Client: How does an antibody grip a site where positive and negative side chains crowd around a few hydrophobic ones? My target is a DUF7210 domain-containing protein from Fusobacteriaceae, and my binder is an antibody Fv.

Target: MKKCKVKITAIEYKGKIYKPGEIIQLDDKDAEDLIKSDFVTEIKSQFQEEKTPEELAFEKRRKELDDLNISELKEIAEDMDLELKVTRKAEIIEVIIEAEDEL

Starting design: VH: QVQLVQSGAEVKKPGSSVKVSCKASGYTFENYYIEWVRQAPGQGLEWMGIIDPSGDLPDYNQRFKGRVTITADESTSTAYMELSSLRSEDTAVYYCARSDQDGGGYFDLWGQGTLVTVSS VL: DIVMTQTPLSLSVTPGQPASISCRSSQSLLHSNGKTYLHWYLQKPGQSPQLLIYEVSNRFSGVPDRFSGSGSGTDFTLKISRVEAEDVGVYYCMQSRSSPVTFGQGTKLEIK

The two are predicted to dock like this:
């Protein structure tokens, strides 16, 4: 069984009419035929974007820095010779992360 | 008893300056930013700038073209906003507000407002 | 600057009826830290603004549960399930995602 989205032409399937934009569950063979004929597009939930190891590392680092107070973050920036031109904690964290990534 | 108390109303002439104070009490001053917002009569809200409690790293709305100076004094738990070269369109209620360092920049506590009237 | 557009700019509601206020931003308010920096305030007549909802959907302490916020990206909604007389005032959305902080024009709520 595959989930598909009906394109521009309504489809009657197993006694039900599906309008354009509606989600239809199709047997694999029927899905292949209707995709090839361009009546539906497959919704591939298994192709949802997963986070890369690099993205997970940035998220971990953000959380570590977020646990610090603004005084401590300013010290980290000073130790890295960064001149801060932002005020908010969230922006200071991004400056630090960007600088760390360029090393 | 958590509060921000602002200085009293002022009447100013065009071309002069005004300095509004905002005294914090009932919370740890160093854990929050102080932000400044103004509201002209019958109008909406306009953000002016932010200061960190140690008095460093201010950020300003560039619409004011360097006429605004925001400072803070940790020893007195007080922030200040100075607006120079006053014009009649600067007549407004000026608010201070705090925002949490760990929050999304929302203002969870506001001062009572200070009316500044600029007239000749 | 991120432009914040509220609709409607004014509404008149019979007590006990629902109200809905829309706020649209000219840019996404989602930050790389996963937070969406959209907040709602109420300014009652003669008072300072007060926080209602922070980060899209979180009710601030002491705010009644008839207030709810929703939305994502650039489109946000404040809902009042049953309007009461004390809800009269001007409602503002605000973004703090990018400097300068900007507010919507305000939505004046009146009792009909």
């Amino acid at each position: 069984m595959k989930k598909c989205k009906v394109k521009i032409t309504a489809i009657e399937y197993k006694g039900k009419i599906y309008k354009p934009g509606e989600i239809i569950q199709l047997d694999d063979k029927d899905a292949e035929d209707l995709i090839k004929s361009d009546f539906v597009t497959e919704i591939k939930s298994q192709f949802q974007e997963e986070k890369t190891p690099e993205e997970l590392a940035f998220e971990k680092r953000r959380k570590e820095l977020d646990d610090l107070n603004i005084s401590e973050l300013k010290e980290i920036a000073e130790d890295m010779d960064l001149e801060l031109k932002v005020t908010r904690k969230a922006e200071i964290i991004e400056v630090i992360i960007e600088a760390e990534d360029e090393l | 008893q958590v509060q921000l108390v602002q200085s009293g109303a002022e009447v100013k002439k065009p071309g002069s300056s005004v300095k509004v104070s905002c005294k914090a009490s009932g919370y740890t001053f160093e854990n929050y930013y102080i932000e400044w917002v103004r509201q002209a009569p019958g109008q909406g809200l306009e953000w002016m700038g932010i200061i960190d409690p140690s008095g460093d790293l201010p950020d300003y709305n560039q619409r004011f073209k360097g006429r605004v100076t925001i400072t803070a004094d940790e020893s007195t738990s007080t922030a200040y906003m100075e607006l120079s070269s006053l014009r009649s369109e600067d007549t407004a209620v000026y608010y201070c507000a705090r925002s949490d360092q760990d929050g999304g920049g929302y203002f969870d506590l506001w001062g009572q407002g200070t009316l500044v009237t600029v007239s000749s | 600057d991120i432009v914040m557009t509220q609709t409607p700019l004014s509404l008149s509601v019979t007590p006990g009826q629902p109200a809905s206020i829309s706020c649209r931003s000219s840019q996404s308010l989602l930050h790389s830290n996963g937070k969406t920096y959209l907040h709602w305030y109420l300014q009652k007549p003669g008072q300072s603004p007060q926080l209602l909802i922070y980060e899209v959907s979180n009710r601030f302490s002491g705010v009644p549960d008839r207030f709810s916020g929703s939305g994502s990206g650039t489109d946000f909604t404040l809902k009042i399930s049953r309007v009461e007389a004390e809800d009269v005032g001007v409602y503002y959305c605000m973004q703090s995602r990018s400097s300068p902080v900007t507010f919507g024009q305000g939505t004046k709520l009146e009792i009909k």

Consultant: It has to match charge and shape across the target's helices and a loop. Every structure and binding effect here is predicted, and none of these binders has been made or tested. Numbering runs sequentially along each chain, without an antibody scheme; binder residues are marked heavy or light.

Client: The first trial pairs heavy Tyr33Ser in CDR-H1 with heavy Leu57Gly in CDR-H2. The tyrosine lies against target Thr87 and Arg88 and hydrogen-bonds to the backbone of Thr87 and Lys89. The leucine contacts target Lys74, Leu84 and Thr87, its backbone bonding to Thr87. Tell me plainly whether the pair helps or harms binding.

Consultant: It harms predicted binding greatly, so the start remains the working design. No reliable pose emerges. Shrinking both side chains probably strips support from the target loop, though neither substitution can be blamed alone.

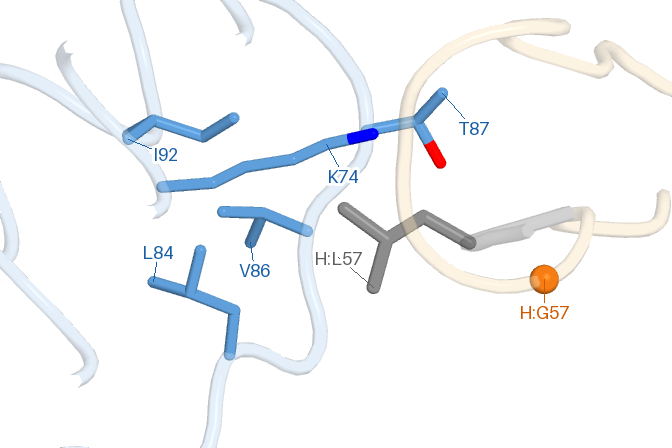
Heavy Leu57Gly, laid onto the earlier pose near target Lys74, Leu84 and Thr87, with the old side chain gray, the new residue orange and the target blue. Each close-up shows one of several predicted models, with close polar atoms joined by dashes; the text follows the consensus of the predictions, so the two can differ.

Client: Heavy Gln101 in CDR-H3 rests on target Ile70. Would Gln101Trp be considered affinity-maturing?

Consultant: Yes, it matures predicted affinity and joins the working design. The tryptophan covers target Asn69 as well as Ile70, plausibly burying more surface. Elsewhere, light Ser32 gains a hydrogen bond to target Glu94, and light Arg97 a salt bridge to target Glu91.

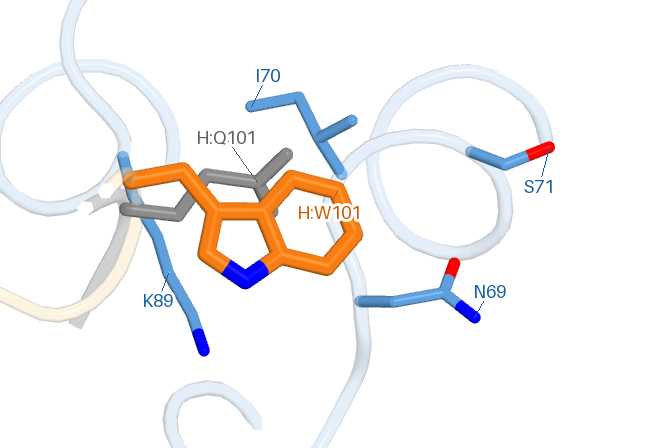
Heavy Gln101Trp beside target Asn69, Ile70, Ser71 and Lys89.

Client: Heavy Glu35 in CDR-H1 forms a salt bridge with target Arg88. Evaluate Glu35Trp: better binder, worse binder, or equivalent?

Consultant: A far worse binder by prediction, so glutamate stays. The variant cannot be placed with confidence. It likely suffers both from removing the arginine's charge partner and from crowding it with a large ring.

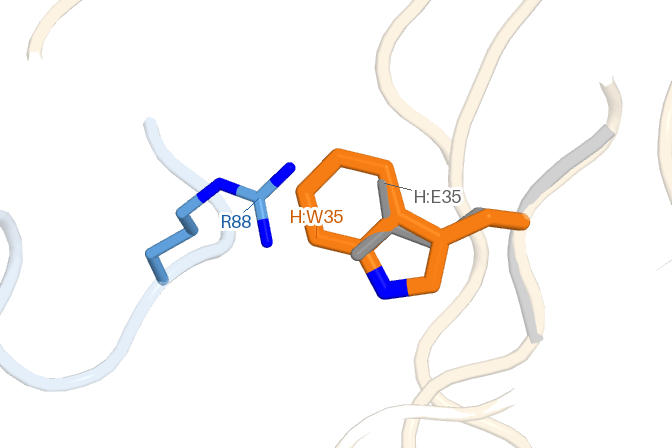
Heavy Glu35Trp, laid onto the earlier pose beside target Arg88.

Client: Heavy Ser54 in CDR-H2 hydrogen-bonds to target Lys74. Does Ser54Phe help or harm binding?

Consultant: Neither, really, in the model, and serine stays. The ring gives up that bond and settles on target Ile70, while heavy Trp101 adds contacts with target Leu73 and Lys89. The new packing may roughly repay the lost bond.

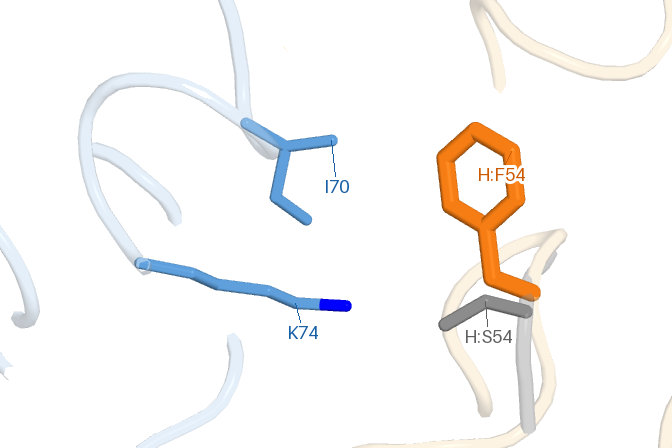
Heavy Ser54Phe with target Ile70 and Lys74.

Client: Heavy Leu57 now contacts target Lys74 and Thr87, with its backbone bond to Thr87. Would Leu57Phe mature affinity?

Consultant: No, it sharply erodes predicted affinity and is dropped. Phenylalanine keeps the backbone bond and the Lys74 contact but packs against target Leu84 instead of Thr87, and light Arg97 loses its bridge to target Glu91. Perhaps the larger ring disturbs how the whole Fv sits.

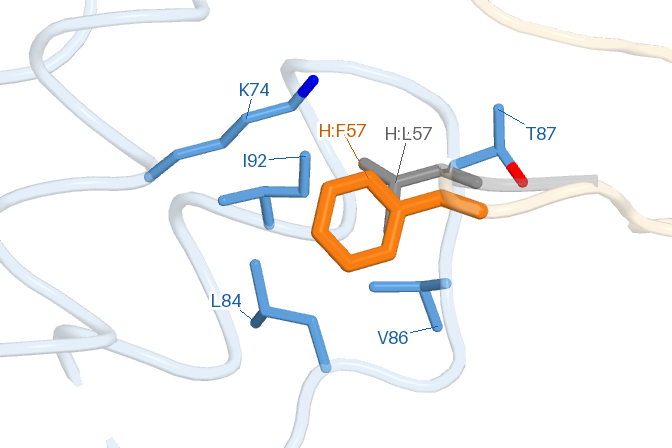
Heavy Leu57Phe among target Lys74, Leu84, Val86, Thr87 and Ile92.

Client: Heavy Trp101 covers target Asn69 and Ile70. Light His31 in CDR-L1 lies against target Ala90 and Glu94 and hydrogen-bonds to Glu91. Evaluate heavy Trp101Met with light His31Leu: better, worse, or equivalent?

Consultant: A much worse binder, as computed; neither is kept. Methionine reaches only Ile70, and leucine merely grazes Ala90. Heavy Ser54 loses its hydrogen bond and light Arg97 its salt bridge. Leucine cannot replace histidine's polar contact, which may matter, but the two effects are not separated.

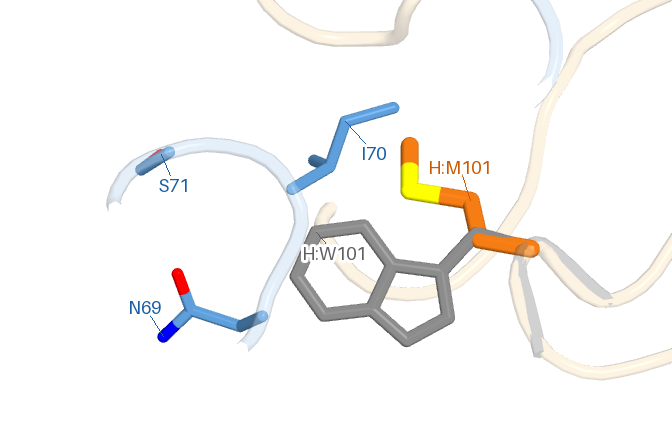
Heavy Trp101Met near target Asn69, Ile70 and Ser71.

Client: In CDR-L3, light Arg97 pairs with target Glu91, and light Val101 just brushes target Arg88. Tell me plainly whether Arg97His with Val101Gln helps or harms.

Consultant: It harms predicted binding, so the working design stands. Glutamine hydrogen-bonds to Arg88 and heavy Tyr33 reaches target Ile70, but the new histidine finds no stable partner, and light His31 loses its hold on target Ala90, Glu91 and Glu94. Those losses seem to outweigh the gains.

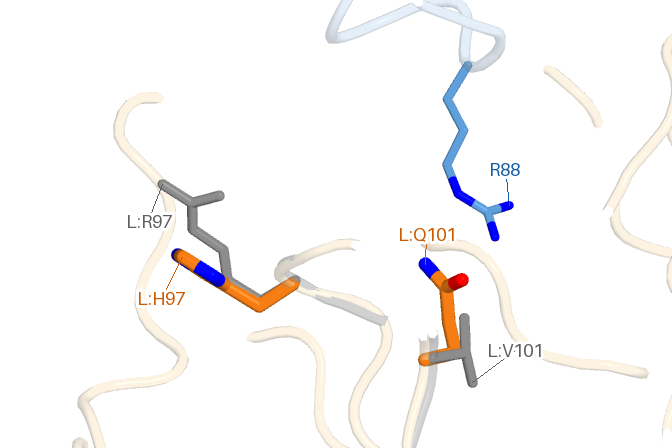
Light Val101Gln and Arg97His with target Arg88, the old binder laid onto the new pose.

Client: Heavy Pro58 in CDR-H2 hardly meets target Thr87, while light His31 engages target Ala90, Glu91 and Glu94. Would heavy Pro58Thr with light His31Leu be affinity-maturing?

Consultant: No, computed affinity erodes badly, and both are discarded. The threonine's backbone bonds to Thr87, but heavy Leu57 loses its own bond there. Light Leu31 again only skims Ala90, and the light Arg97 bridge disappears. The repetition casts suspicion on His31Leu without isolating it.

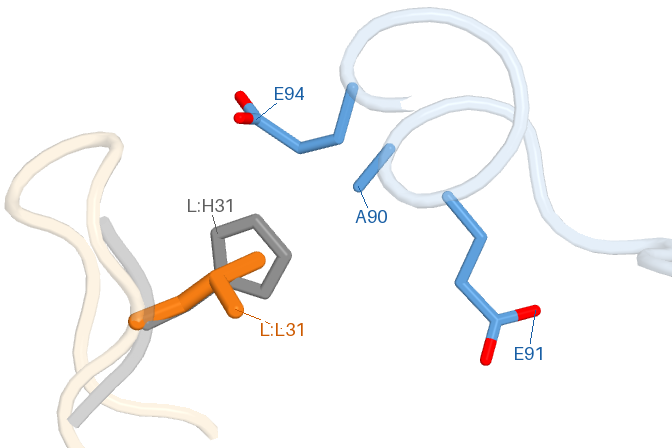
Light His31Leu with target Ala90, Glu91 and Glu94.

Client: Heavy Trp101 sits on target Asn69 and Ile70, and light Ser32 in CDR-L1 hydrogen-bonds to target Glu94. Evaluate heavy Trp101Leu with light Ser32Glu: better, worse, or equivalent?

Consultant: A better binder by prediction, and both enter the working design. Leucine keeps the Ile70 contact, heavy Tyr33 joins it there, and heavy Leu57 regains target Leu84, although heavy Ser54 loses its bond to target Lys74. Closer hydrophobic packing may be responsible. The new glutamate sits near the like-charged Glu94, so its contacts explain no benefit.

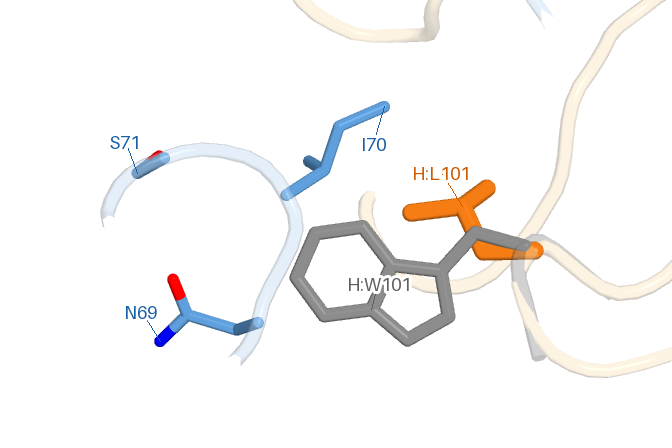
Heavy Trp101Leu near target Asn69, Ile70 and Ser71.

Client: Light Asn33 in CDR-L1 makes only glancing contact with target Arg62 and Ala90. Does Asn33Arg help or harm?

Consultant: It harms modelled binding severely, so asparagine stays. Arginine bridges to target Asp66 and lies against Ala90, and heavy Ser54 recovers its bond. However, light His31 lets go of target Glu91 and Glu94, and heavy Leu57 leaves target Leu84. The new salt bridge apparently comes at the expense of more useful contacts.

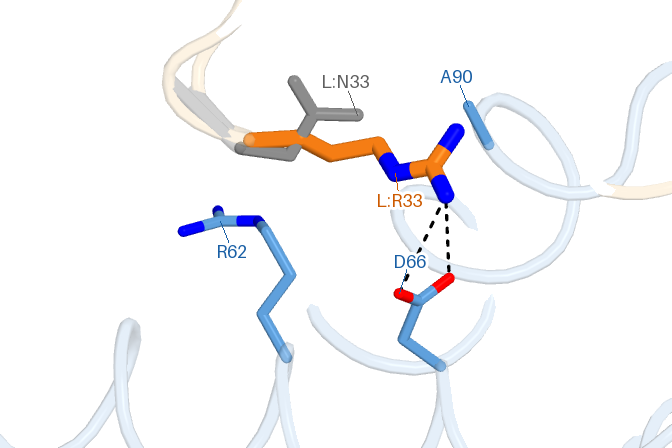
Light Asn33Arg with target Arg62, Asp66 and Ala90, the old binder laid onto the new pose.

Client: Light Tyr37, also in CDR-L1, scarcely reaches target Ala90. Would Tyr37Met count as affinity-maturing?

Consultant: Yes, it is expected to mature affinity, and it is carried forward. Methionine touches Ala90 just as lightly, so the contacts do not explain the gain.

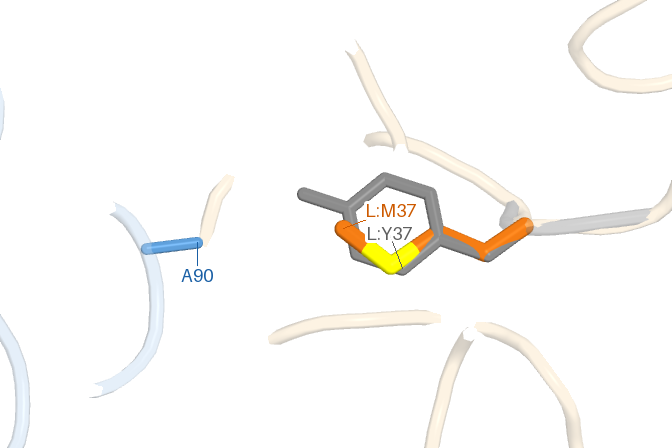
Light Tyr37Met with target Ala90, the old binder laid onto the new pose.

Client: Light His31 still holds target Ala90, Glu91 and Glu94, and light Glu32 lies against Glu94 despite their like charges. Evaluate His31Tyr with Glu32Ser: better, worse, or equivalent?

Consultant: A far worse binder in the prediction; neither is adopted. The pose shifts, tyrosine keeps only Ala90, serine grazes Glu94, and light Arg97 parts from Glu91. Earlier working designs accommodate that serine, so I suspect the tyrosine, though it is not tried alone.

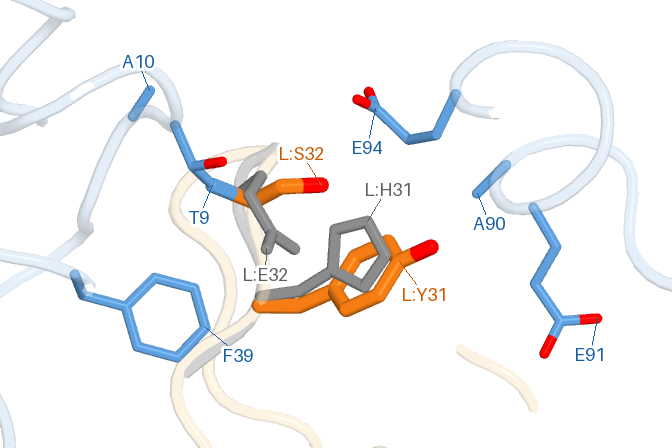
Light His31Tyr and Glu32Ser with target residues including Ala90, Glu91 and Glu94, the old binder laid onto the new pose.

Client: Heavy Asp52 in CDR-H2 makes a salt bridge to target Lys74. Tell me plainly whether Asp52Leu helps or harms.

Consultant: Neither, really: predicted binding is about level, and aspartate stays. Leucine picks up target Ile70, while heavy Tyr33 loses that contact and heavy Leu57 loses Lys74. Heavy Asp56 also pairs with the lysine, which may cushion the loss of charge.

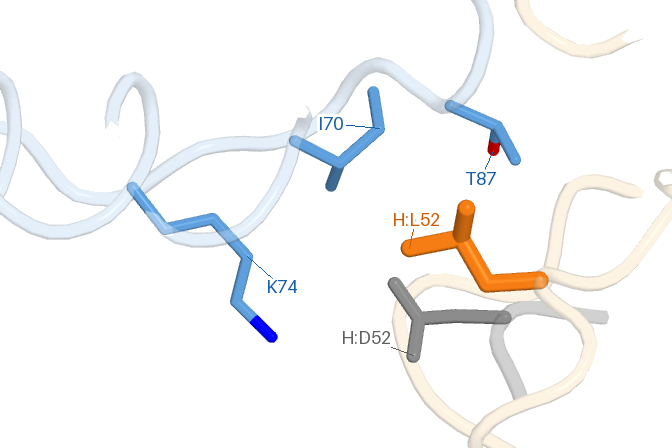
Heavy Asp52Leu with target Ile70, Lys74 and Thr87.

Client: Heavy Ile50 in CDR-H2 fits against target Thr87 and Arg88. Would Ile50Trp mature affinity?

Consultant: No, it erodes predicted affinity steeply and is left out. Tryptophan adds target Val86 to those contacts, but heavy Tyr33 stops packing against Thr87, and heavy Leu57 loses both target Leu84 and its backbone bond to Thr87. The bulk probably pries its neighbours off the loop.

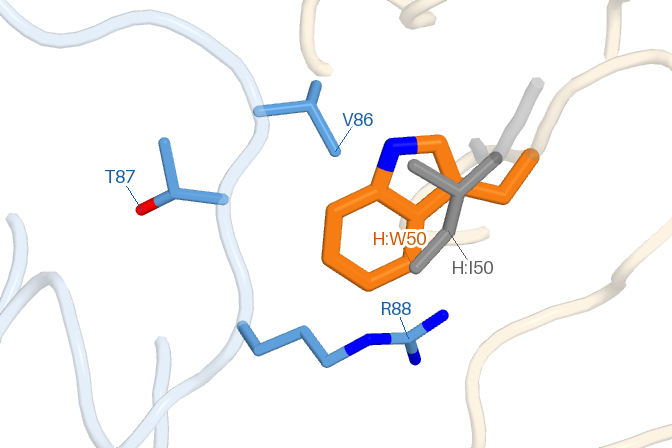
Heavy Ile50Trp beside target Val86, Thr87 and Arg88.

Client: Take light His31Pro alone, replacing the histidine that contacts target Ala90 and Glu94 and bonds to Glu91. Better binder, worse binder, or equivalent?

Consultant: A much worse binder, as modelled, so histidine remains. Proline makes no lasting target contact, light Glu32 stops packing against Glu94, and the light Arg97 bridge breaks. Heavy Asp59 comes near the like-charged Glu91, while heavy Asp102 is no longer close to target Asp66. Both the lost histidine contacts and proline's backbone constraint could contribute.

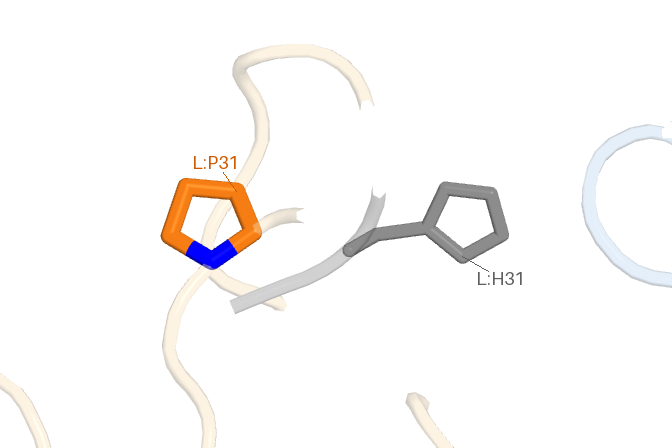
Light His31Pro, the old binder laid onto the new pose, with no target residue close enough to draw.

Client: Which design comes out best overall?

Consultant: The one carrying heavy Gln101Leu, light Ser32Glu and light Tyr37Met relative to the start. It is predicted to bind far better, with a confidently modelled interface.

Final design: VH: QVQLVQSGAEVKKPGSSVKVSCKASGYTFENYYIEWVRQAPGQGLEWMGIIDPSGDLPDYNQRFKGRVTITADESTSTAYMELSSLRSEDTAVYYCARSDLDGGGYFDLWGQGTLVTVSS VL: DIVMTQTPLSLSVTPGQPASISCRSSQSLLHENGKTMLHWYLQKPGQSPQLLIYEVSNRFSGVPDRFSGSGSGTDFTLKISRVEAEDVGVYYCMQSRSSPVTFGQGTKLEIK

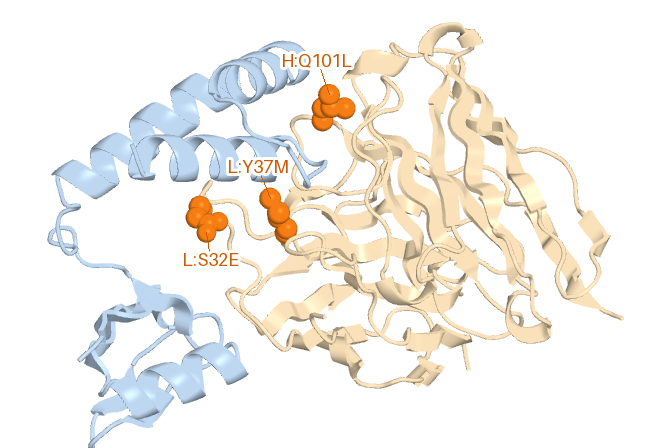
The final complex, target pale blue and binder pale orange, with side chains that differ from the start as orange spheres.

Client: What does this target want from a binder?

Consultant: The predictions favor a close fit around target Thr87 and Arg88: tyrosine at heavy 33, an acid at heavy 35, and medium aliphatic side chains at heavy 50 and 57. Target Ile70 appears to suit a hydrophobic partner at heavy 101, such as leucine or tryptophan. Heavy Asp56 and Asp102 pair with target Lys74 and Lys89, though no trial probes them, while heavy 52 and 54 each tolerate a hydrophobic replacement without gain.

On the light chain, they favor histidine at 31 and arginine at 97 facing target Glu91, plus methionine at 37 for reasons the contacts leave open. Glutamate at light 32 is accommodated, with its own contribution unresolved. They argue against large aromatics at heavy 35, 50 and 57, shrinking heavy 33 and 57 together, replacing light His31, and adding a salt bridge or hydrogen bond at the cost of the light chain's hold on target Glu91 and Glu94.